# Changing a minibinder against a MaoC-like domain-containing protein

The target is a MaoC-like domain-containing protein.

Target sequence: MSAVMPPLVIGPIGPATVEAFARASGDTNPLHVSAAIARTIGLQAAPVHGMLLVAYLHEAVRRFLPEATVAGLSTRFMAPVPVGASVEISGRTVKRHEDGGPAVLRLFVKTGNGVLACMAEATLSRAMEDGS

Starting binder: DIEEAFVETLDDSPGMLLGIFLIQMAMNLFLLNYAIRQLRKAKGDRKLRRKIRKVIRLILRAMRDNVRFYKRQKRRARRRNQ

Folding the sequences together gives this model.
Amino acid sequence: MSAVMPPLVIGPIGPATVEAFARASGDTNPLHVSAAIARTIGLQAAPVHGMLLVAYLHEAVRRFLPEATVAGLSTRFMAPVPVGASVEISGRTVKRHEDGGPAVLRLFVKTGNGVLACMAEATLSRAMEDGS
Amino acid sequence: DIEEAFVETLDDSPGMLLGIFLIQMAMNLFLLNYAIRQLRKAKGDRKLRRKIRKVIRLILRAMRDNVRFYKRQKRRARRRNQ
Repeated sequence: MSAVMPPLVIGPIGPATVEAFARASGDTNPLHVSAAIARTIGLQAAPVHGMLLVAYLHEAVRRFLPEATVAGLSTRFMAPVPVGASVEISGRTVKRHEDGGPAVLRLFVKTGNGVLACMAEATLSRAMEDGS
Repeated sequence: DIEEAFVETLDDSPGMLLGIFLIQMAMNLFLLNYAIRQLRKAKGDRKLRRKIRKVIRLILRAMRDNVRFYKRQKRRARRRNQ
């Protein structure tokens, strides 16, 4: 099993996607949907919700390791991802279980200019018997 | 589908519930820092400071809503495990 997660490009993350996520998550803070409100605090565009980025991170892990269960996910936000941008999600295994299966992934979310927007660590449950 | 992805994130693991809450709080704290920096830069501009304070209130309300959501989901998880 490769230690390196192939990059996954997601987006552009458009206003309709962000509005749908706001409804689904219950996070209706207009900062995420209004560029004018975002500019009030020095952002050039509305920032994508952190949990929407986490949803994409979770999806990327599931594609890379479909047999694994994500037991936990921690994140550090370093720059906003503007509504309308695409992101590239990449990562690598940084710790393994006794059986050699991935235990911790370090993950990165970058915008199209290579700006690191988010770092994350995914903790993975040990695979069940027979390696399945 | 973003709605299904979010629900799946909540249901995959009990540990994900706490992780989700901490992630939501981290994003709101990140945004609050942006707003506080703008408030400092706007000393002497009463109209702009008033607008920034409104945005700060929106962020603080989002943080409160994060806590309420987490408490509700934690109660639901407890009932499913009984």

All structures and effects here are computed, by comparing predicted interfaces, and none is measured.

## Step 1: Y34→M

What's the verdict on Y34→M, in the binder's second helix?

Result: Neutral. Predicted binding is about the same, and Y34 stays. The tyrosine rests against target L43, and methionine does likewise, which suggests that this nonpolar contact does not require an aromatic ring.

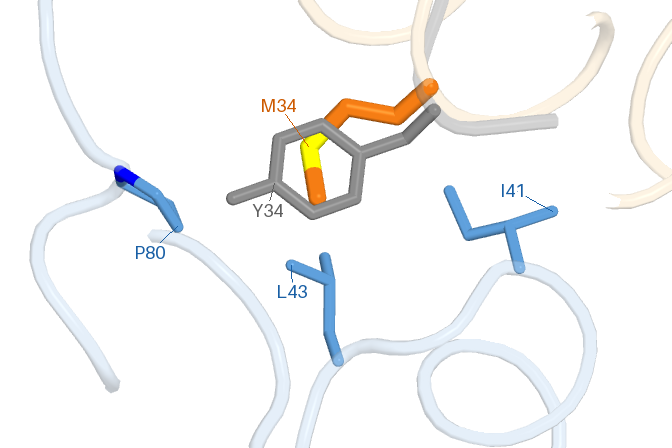
Y34→M, with the old side chain in gray, the new one in orange, and target I41, L43 and P80 in blue. Dashes in these pictures mark polar contacts in a single prediction; the text follows the consensus of the predictions, so the two can differ.

## Step 2: I59→K

Is the version with I59→K, in the third helix, a better binder than the starting design?

Result: No, it's predicted to be poorer, so I59 stays. Isoleucine lies against target L31. Lysine keeps that contact and adds a hydrogen bond to target H32, but among other shifts, binder V55 loses target I37 and T40. The new bond may not repay the cost of placing a charge beside a leucine.

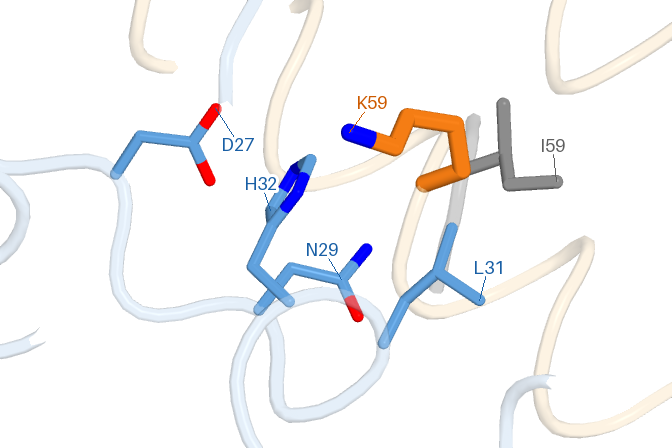
I59→K with target D27, N29, L31 and H32.

## Step 3: D12→N

Is this binder improved by D12→N, in the first helix?

Result: It appears not; predicted binding hardly moves, and D12 is retained. Aspartate forms a hydrogen bond with target H58, while the uncharged asparagine finds no lasting partner. That bond seems to contribute little.

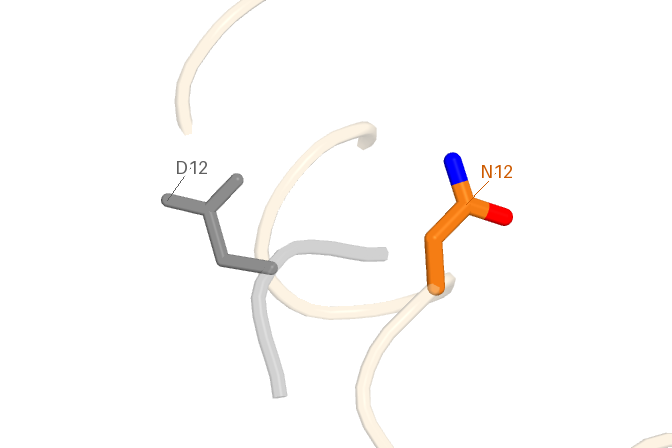
D12→N, with the old binder laid onto the new pose and no target residue near enough to draw.

## Step 4: K51→R

If the third helix acquires K51→R, which way would binding move?

Result: Probably nowhere; the prediction stays flat, and K51 remains. Lysine only grazes target T40, whereas arginine forms a hydrogen bond with it. Such bonds compete with bonds to water, which may explain why this one brings no clear gain.

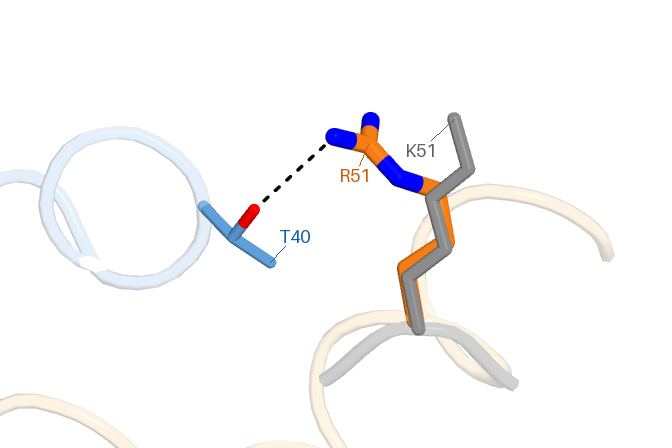
K51→R beside target T40.

## Step 5: F30→Y

What's the verdict on F30→Y, in the second helix?

Result: Unfavourable, with weaker predicted binding, so F30 stays. Phenylalanine lies along target F77, M78, A79 and P80. Tyrosine keeps the loop contacts but loses F77. Its added hydroxyl may suit this nonpolar patch poorly and shift the ring away from its aromatic partner.

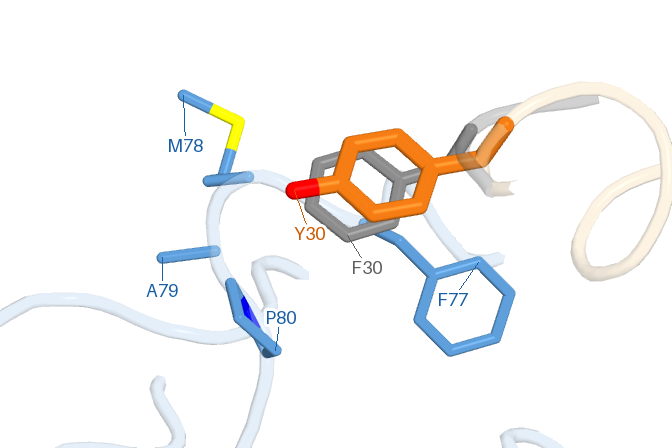
F30→Y with target F77, M78, A79 and P80.

## Step 6: N66→R

Does N66→R, in the third helix, make a better binder than the best design so far?

Result: Yes, it's predicted to be the better binder, and R66 is carried forward. Asparagine has no stable contact with the target. The longer arginine forms a hydrogen bond to the backbone of target G26, in a loop. Its reach probably explains the gain, and its positive charge may also suit the neighbouring target D27.

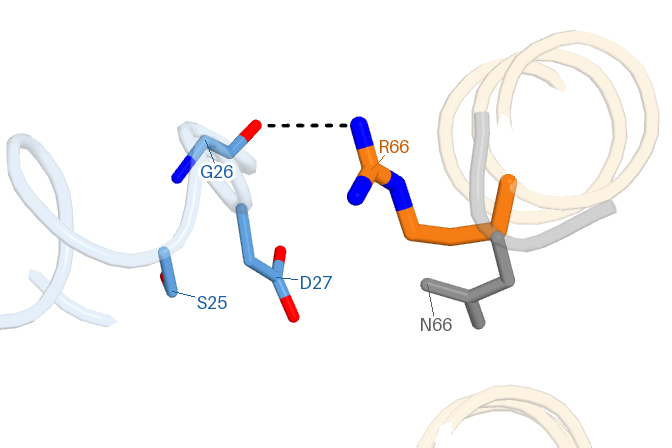
N66→R with target S25, G26 and D27.

## Step 7: Q38→T

Is the binder, now carrying R66, improved by Q38→T in the second helix?

Result: It appears not; modelled binding is much the same, and Q38 stays. Both side chains touch target I41, and threonine adds a hydrogen bond to its backbone. As in step 4, an extra bond does not guarantee a gain.

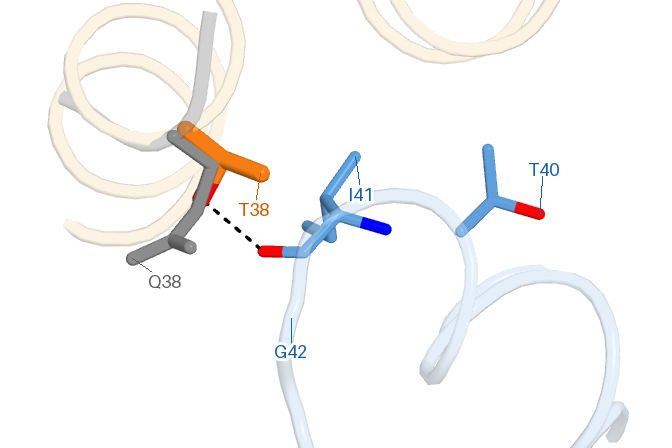
Q38→T with target T40, I41 and G42.

## Step 8: I59→Y

Suppose the best design so far acquires I59→Y in its third helix. Which way would binding move?

Result: Downward, the prediction says, and I59 is retained. Tyrosine keeps the contact with target L31 and also reaches N29, but binder F6 loses target F21 and binder L58 loses target I37. Both lysine and tyrosine cost contacts elsewhere, suggesting that this site suits a compact, nonpolar side chain.

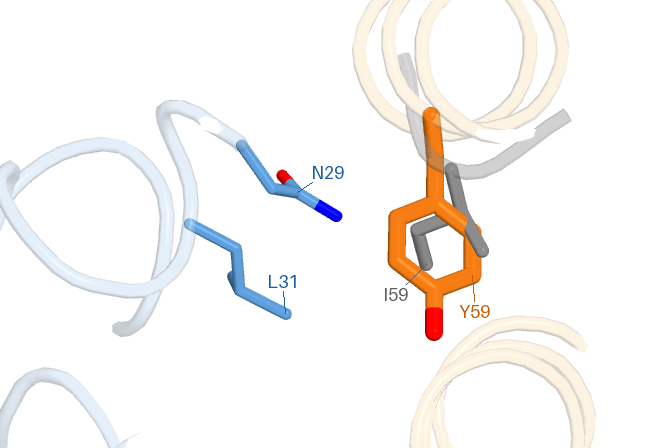
I59→Y with target N29 and L31.

## Step 9: N28→T

What's the verdict on N28→T, in the second helix?

Result: Unfavourable, with weaker computed binding, so N28 stays. Asparagine just brushes target N29, and threonine has no persistent contact. Farther away, binder I2 and E3 gain contacts while binder F6 loses target S25. These mixed shifts do not clearly explain the decline.

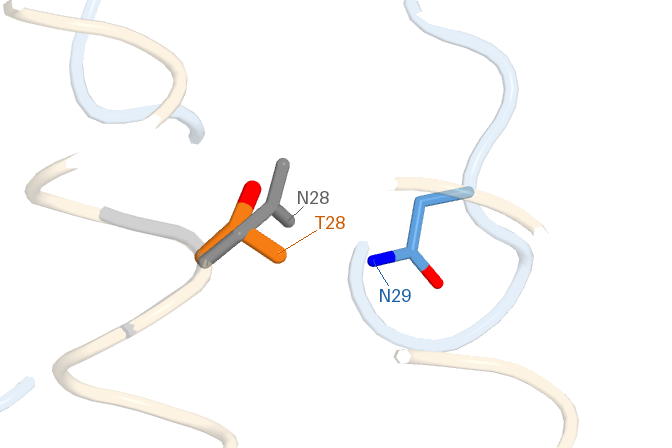
N28→T near target N29.

## Step 10: L31→E

Is the version with L31→E, in the binder's second helix, better than the best design so far?

Result: No, it's predicted to be a far poorer binder, and the leucine stays. Binder L31 nestles against target P47 and the target's own L31. Glutamate still touches that leucine and forms a hydrogen bond to target H32, but loses P47. Among other shifts, binder F6 loses target F21 and S25. The likely problem is burying a carboxylate among nonpolar groups, at a cost that a hydrogen bond seldom repays.

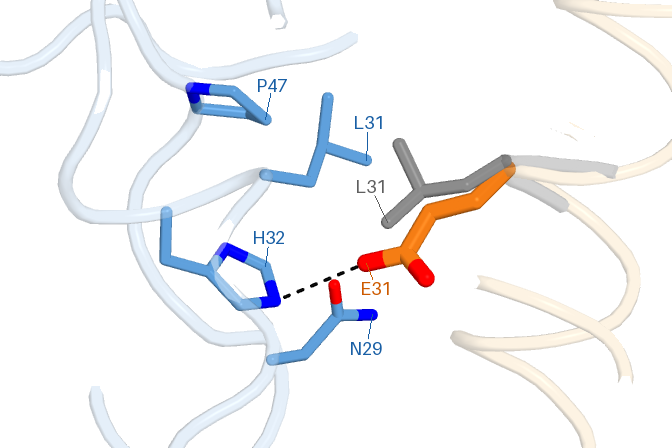
Binder L31→E with target N29, L31, H32 and P47.

## Step 11: N28→S

Is this binder improved by N28→S, in the second helix?

Result: It appears not; predicted binding worsens, and N28 again stays. Like threonine, serine gives up the faint contact with target N29, although binder F6 and M27 gain contacts. Both shorter replacements fare worse, so asparagine's reach or amide group may matter in a way the contacts do not reveal.

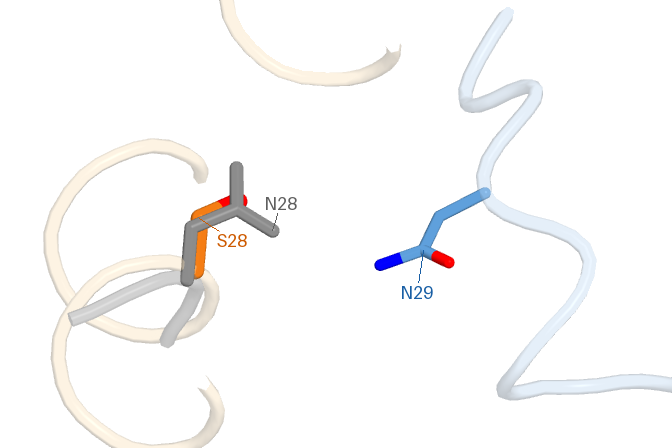
N28→S near target N29.

## Step 12: M27→W

If the second helix acquires M27→W, in which direction would binding move?

Result: Upward, according to the prediction, and W27 is carried forward with R66. Methionine touches target G50 and F77. Tryptophan keeps both, extends to target P47 and H49, and forms a hydrogen bond to H32. Its broad ring probably fills this site more fully while offering an NH to the histidine.

Elsewhere, binder M16 gains target V70, G72 and L73, while binder L31, L58 and A62 lose target P47, I37 and N29, respectively. The benefit may therefore reflect a wider adjustment of the interface too.

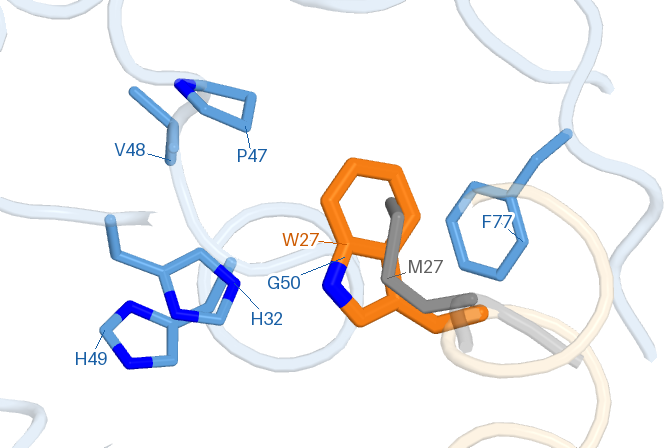
M27→W with target H32, P47, H49, G50 and F77.

## Step 13: D12→S

What's the verdict on D12→S, in the first helix?

Result: Neutral. Expected binding is essentially unchanged, and D12 stays. In the best design so far, aspartate forms a salt bridge with target R62 and hydrogen bonds to target H58 and the V70 backbone. Serine only skims target H58, T69 and V70. Together with step 3, this suggests that the aspartate's polar contacts add little overall.

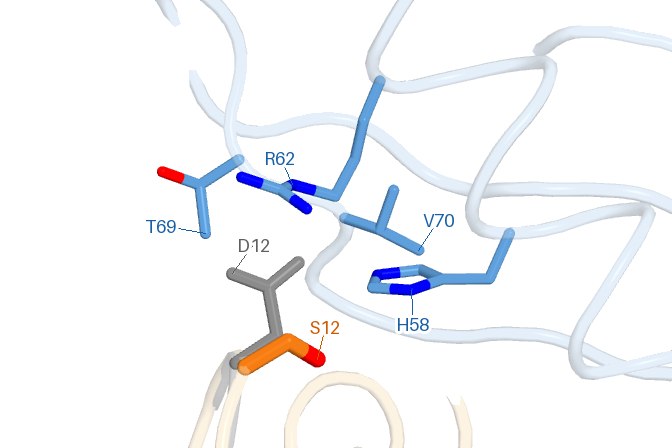
D12→S with target H58, R62, T69 and V70.

## Step 14: T9→L

Does T9→L, in the first helix, give a better binder than the best design so far?

Result: Yes, it's the better binder in the prediction, and L9 joins W27 and R66. Threonine touches target H58 and forms a hydrogen bond with it. Leucine gives up the bond, keeps the contact and reaches target M51 and A55, while binder E3 gains target A20. Covering this nonpolar surface seems worth more than the bond, and leucine's preference for helices may also help.

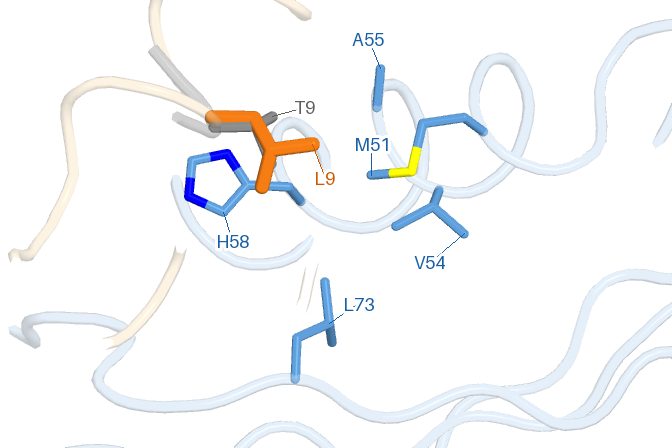
T9→L with target M51, V54, A55, H58 and L73.

## Step 15: L9→V

Is this binder improved by L9→V, at the same position?

Result: It appears not; computed binding weakens, so L9 stays. Valine touches the same target residues, M51, A55 and H58. Elsewhere, binder I2 and E3 lose target T17 and A20, while binder S13 gains a hydrogen bond to the target A71 backbone. Valine, like threonine, is short and branches near the backbone, so it may fill the site less snugly than leucine.

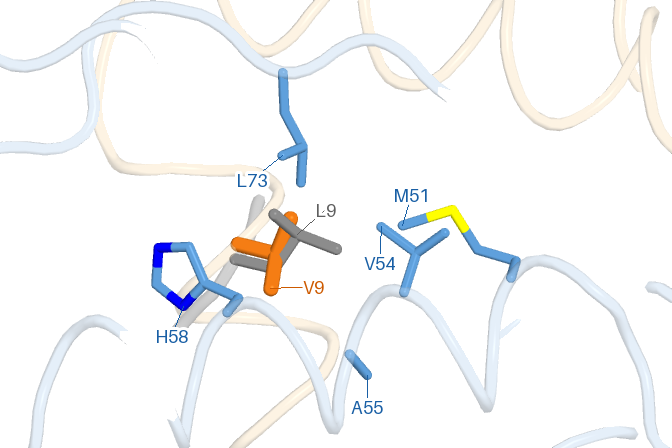
L9→V with target M51, V54, A55, H58 and L73.

## Step 16: G19→Q

Imagine G19→Q in the second helix. Which way would binding move?

Result: Probably nowhere; predicted binding stays level, and G19 remains. Glycine scarcely reaches target L73. Glutamine lies against the target strand at G72 and L73 and forms a hydrogen bond to the L73 backbone. Binder A5 gains target E59, but binder L9 loses target A55, so gains and losses may cancel.

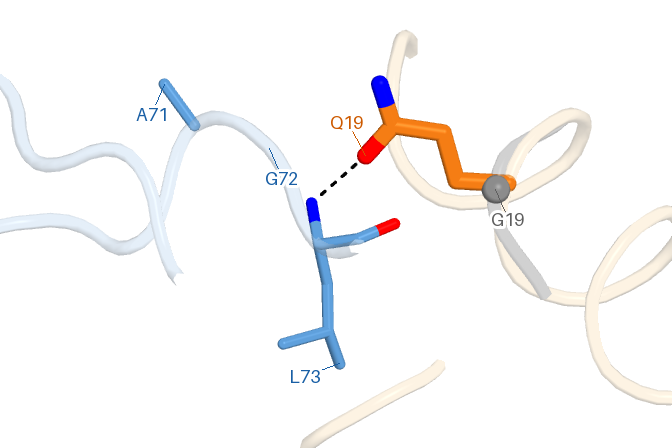
G19→Q with target A71, G72 and L73.

## Step 17: L58→Y

What's the verdict on L58→Y, in the third helix?

Result: Neutral. Modelled binding holds steady, and L58 stays. Either side chain rests against target P30, so the larger ring finds no new partner. Binder W27 settles against target H32, while binder I59 loses target L31.

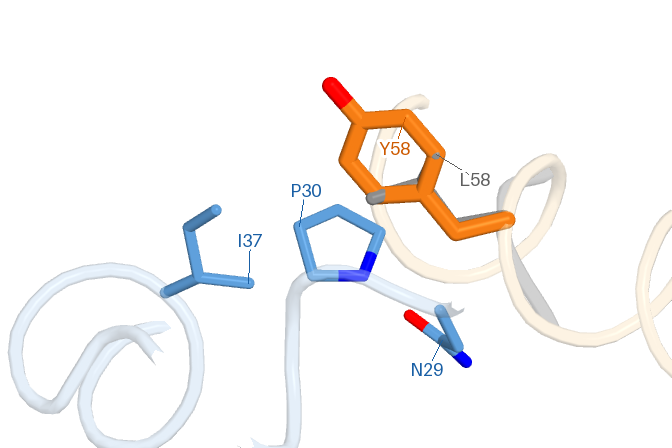
L58→Y with target N29, P30 and I37.

## Step 18: Q24→D

Is the version with Q24→D, in the second helix, a better binder than the best design so far?

Result: No, they're predicted to be on par, and Q24 stays. Both residues touch target M51, but aspartate puts a negative charge near target D27. Among several gains and losses elsewhere, binder W27 trades its hydrogen bond to target H32 for a packing contact. The contacts do not explain why the like charges are tolerated.

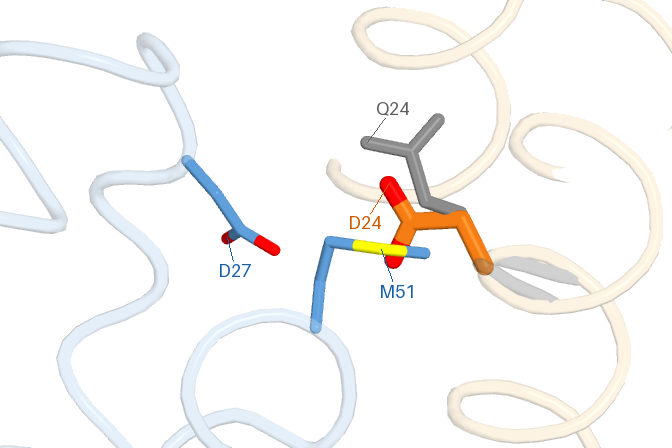
Q24→D with target D27 and M51.

## The final design

The best design overall combines T9→L, M27→W and N66→R. It is predicted to bind far better than the starting design, and its interface is modelled with confidence.

Final sequence: DIEEAFVELLDDSPGMLLGIFLIQMAWNLFLLNYAIRQLRKAKGDRKLRRKIRKVIRLILRAMRDRVRFYKRQKRRARRRNQ

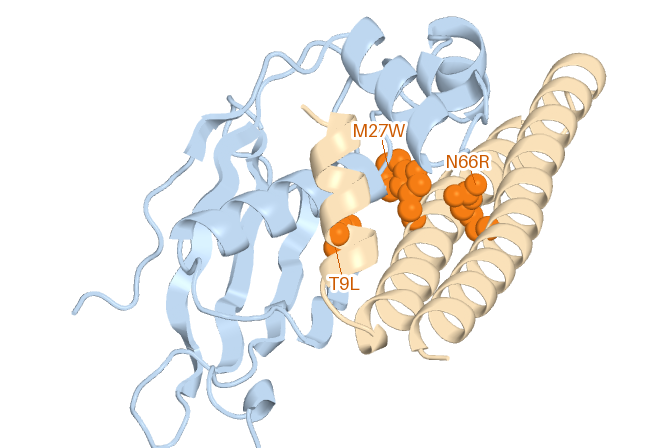
The final complex, with the target in pale blue, the binder in pale orange and the side chains that differ from the start as orange spheres.

## What this target wants from a binder

The predictions favour well-fitted nonpolar side chains along all three binder helices. In the first, leucine at position 9 covers target M51, A55 and H58 and fares better than threonine or valine. In the second, tryptophan is favoured at 27, between target H32, P47 and F77, along with phenylalanine at 30 and leucine at 31. In the third, isoleucine at 59 suits target L31. Binder I2, F6, M16, I23 and V55 also make broad contacts, though no step tests them.

Among polar residues, the predictions favour arginine at binder position 66, long enough to reach the backbone of target S25 and G26, and asparagine at 28, for unclear reasons. Binder positions 12, 19, 24, 34, 38, 51 and 58 tolerate the replacements tried without clear benefit.

The predictions argue most strongly against glutamate at binder position 31, and also against lysine or tyrosine at 59, tyrosine at 30, and shorter side chains at 9 or 28. A new hydrogen bond alone is a poor guide to predicted binding, especially when it brings a charge into a nonpolar patch.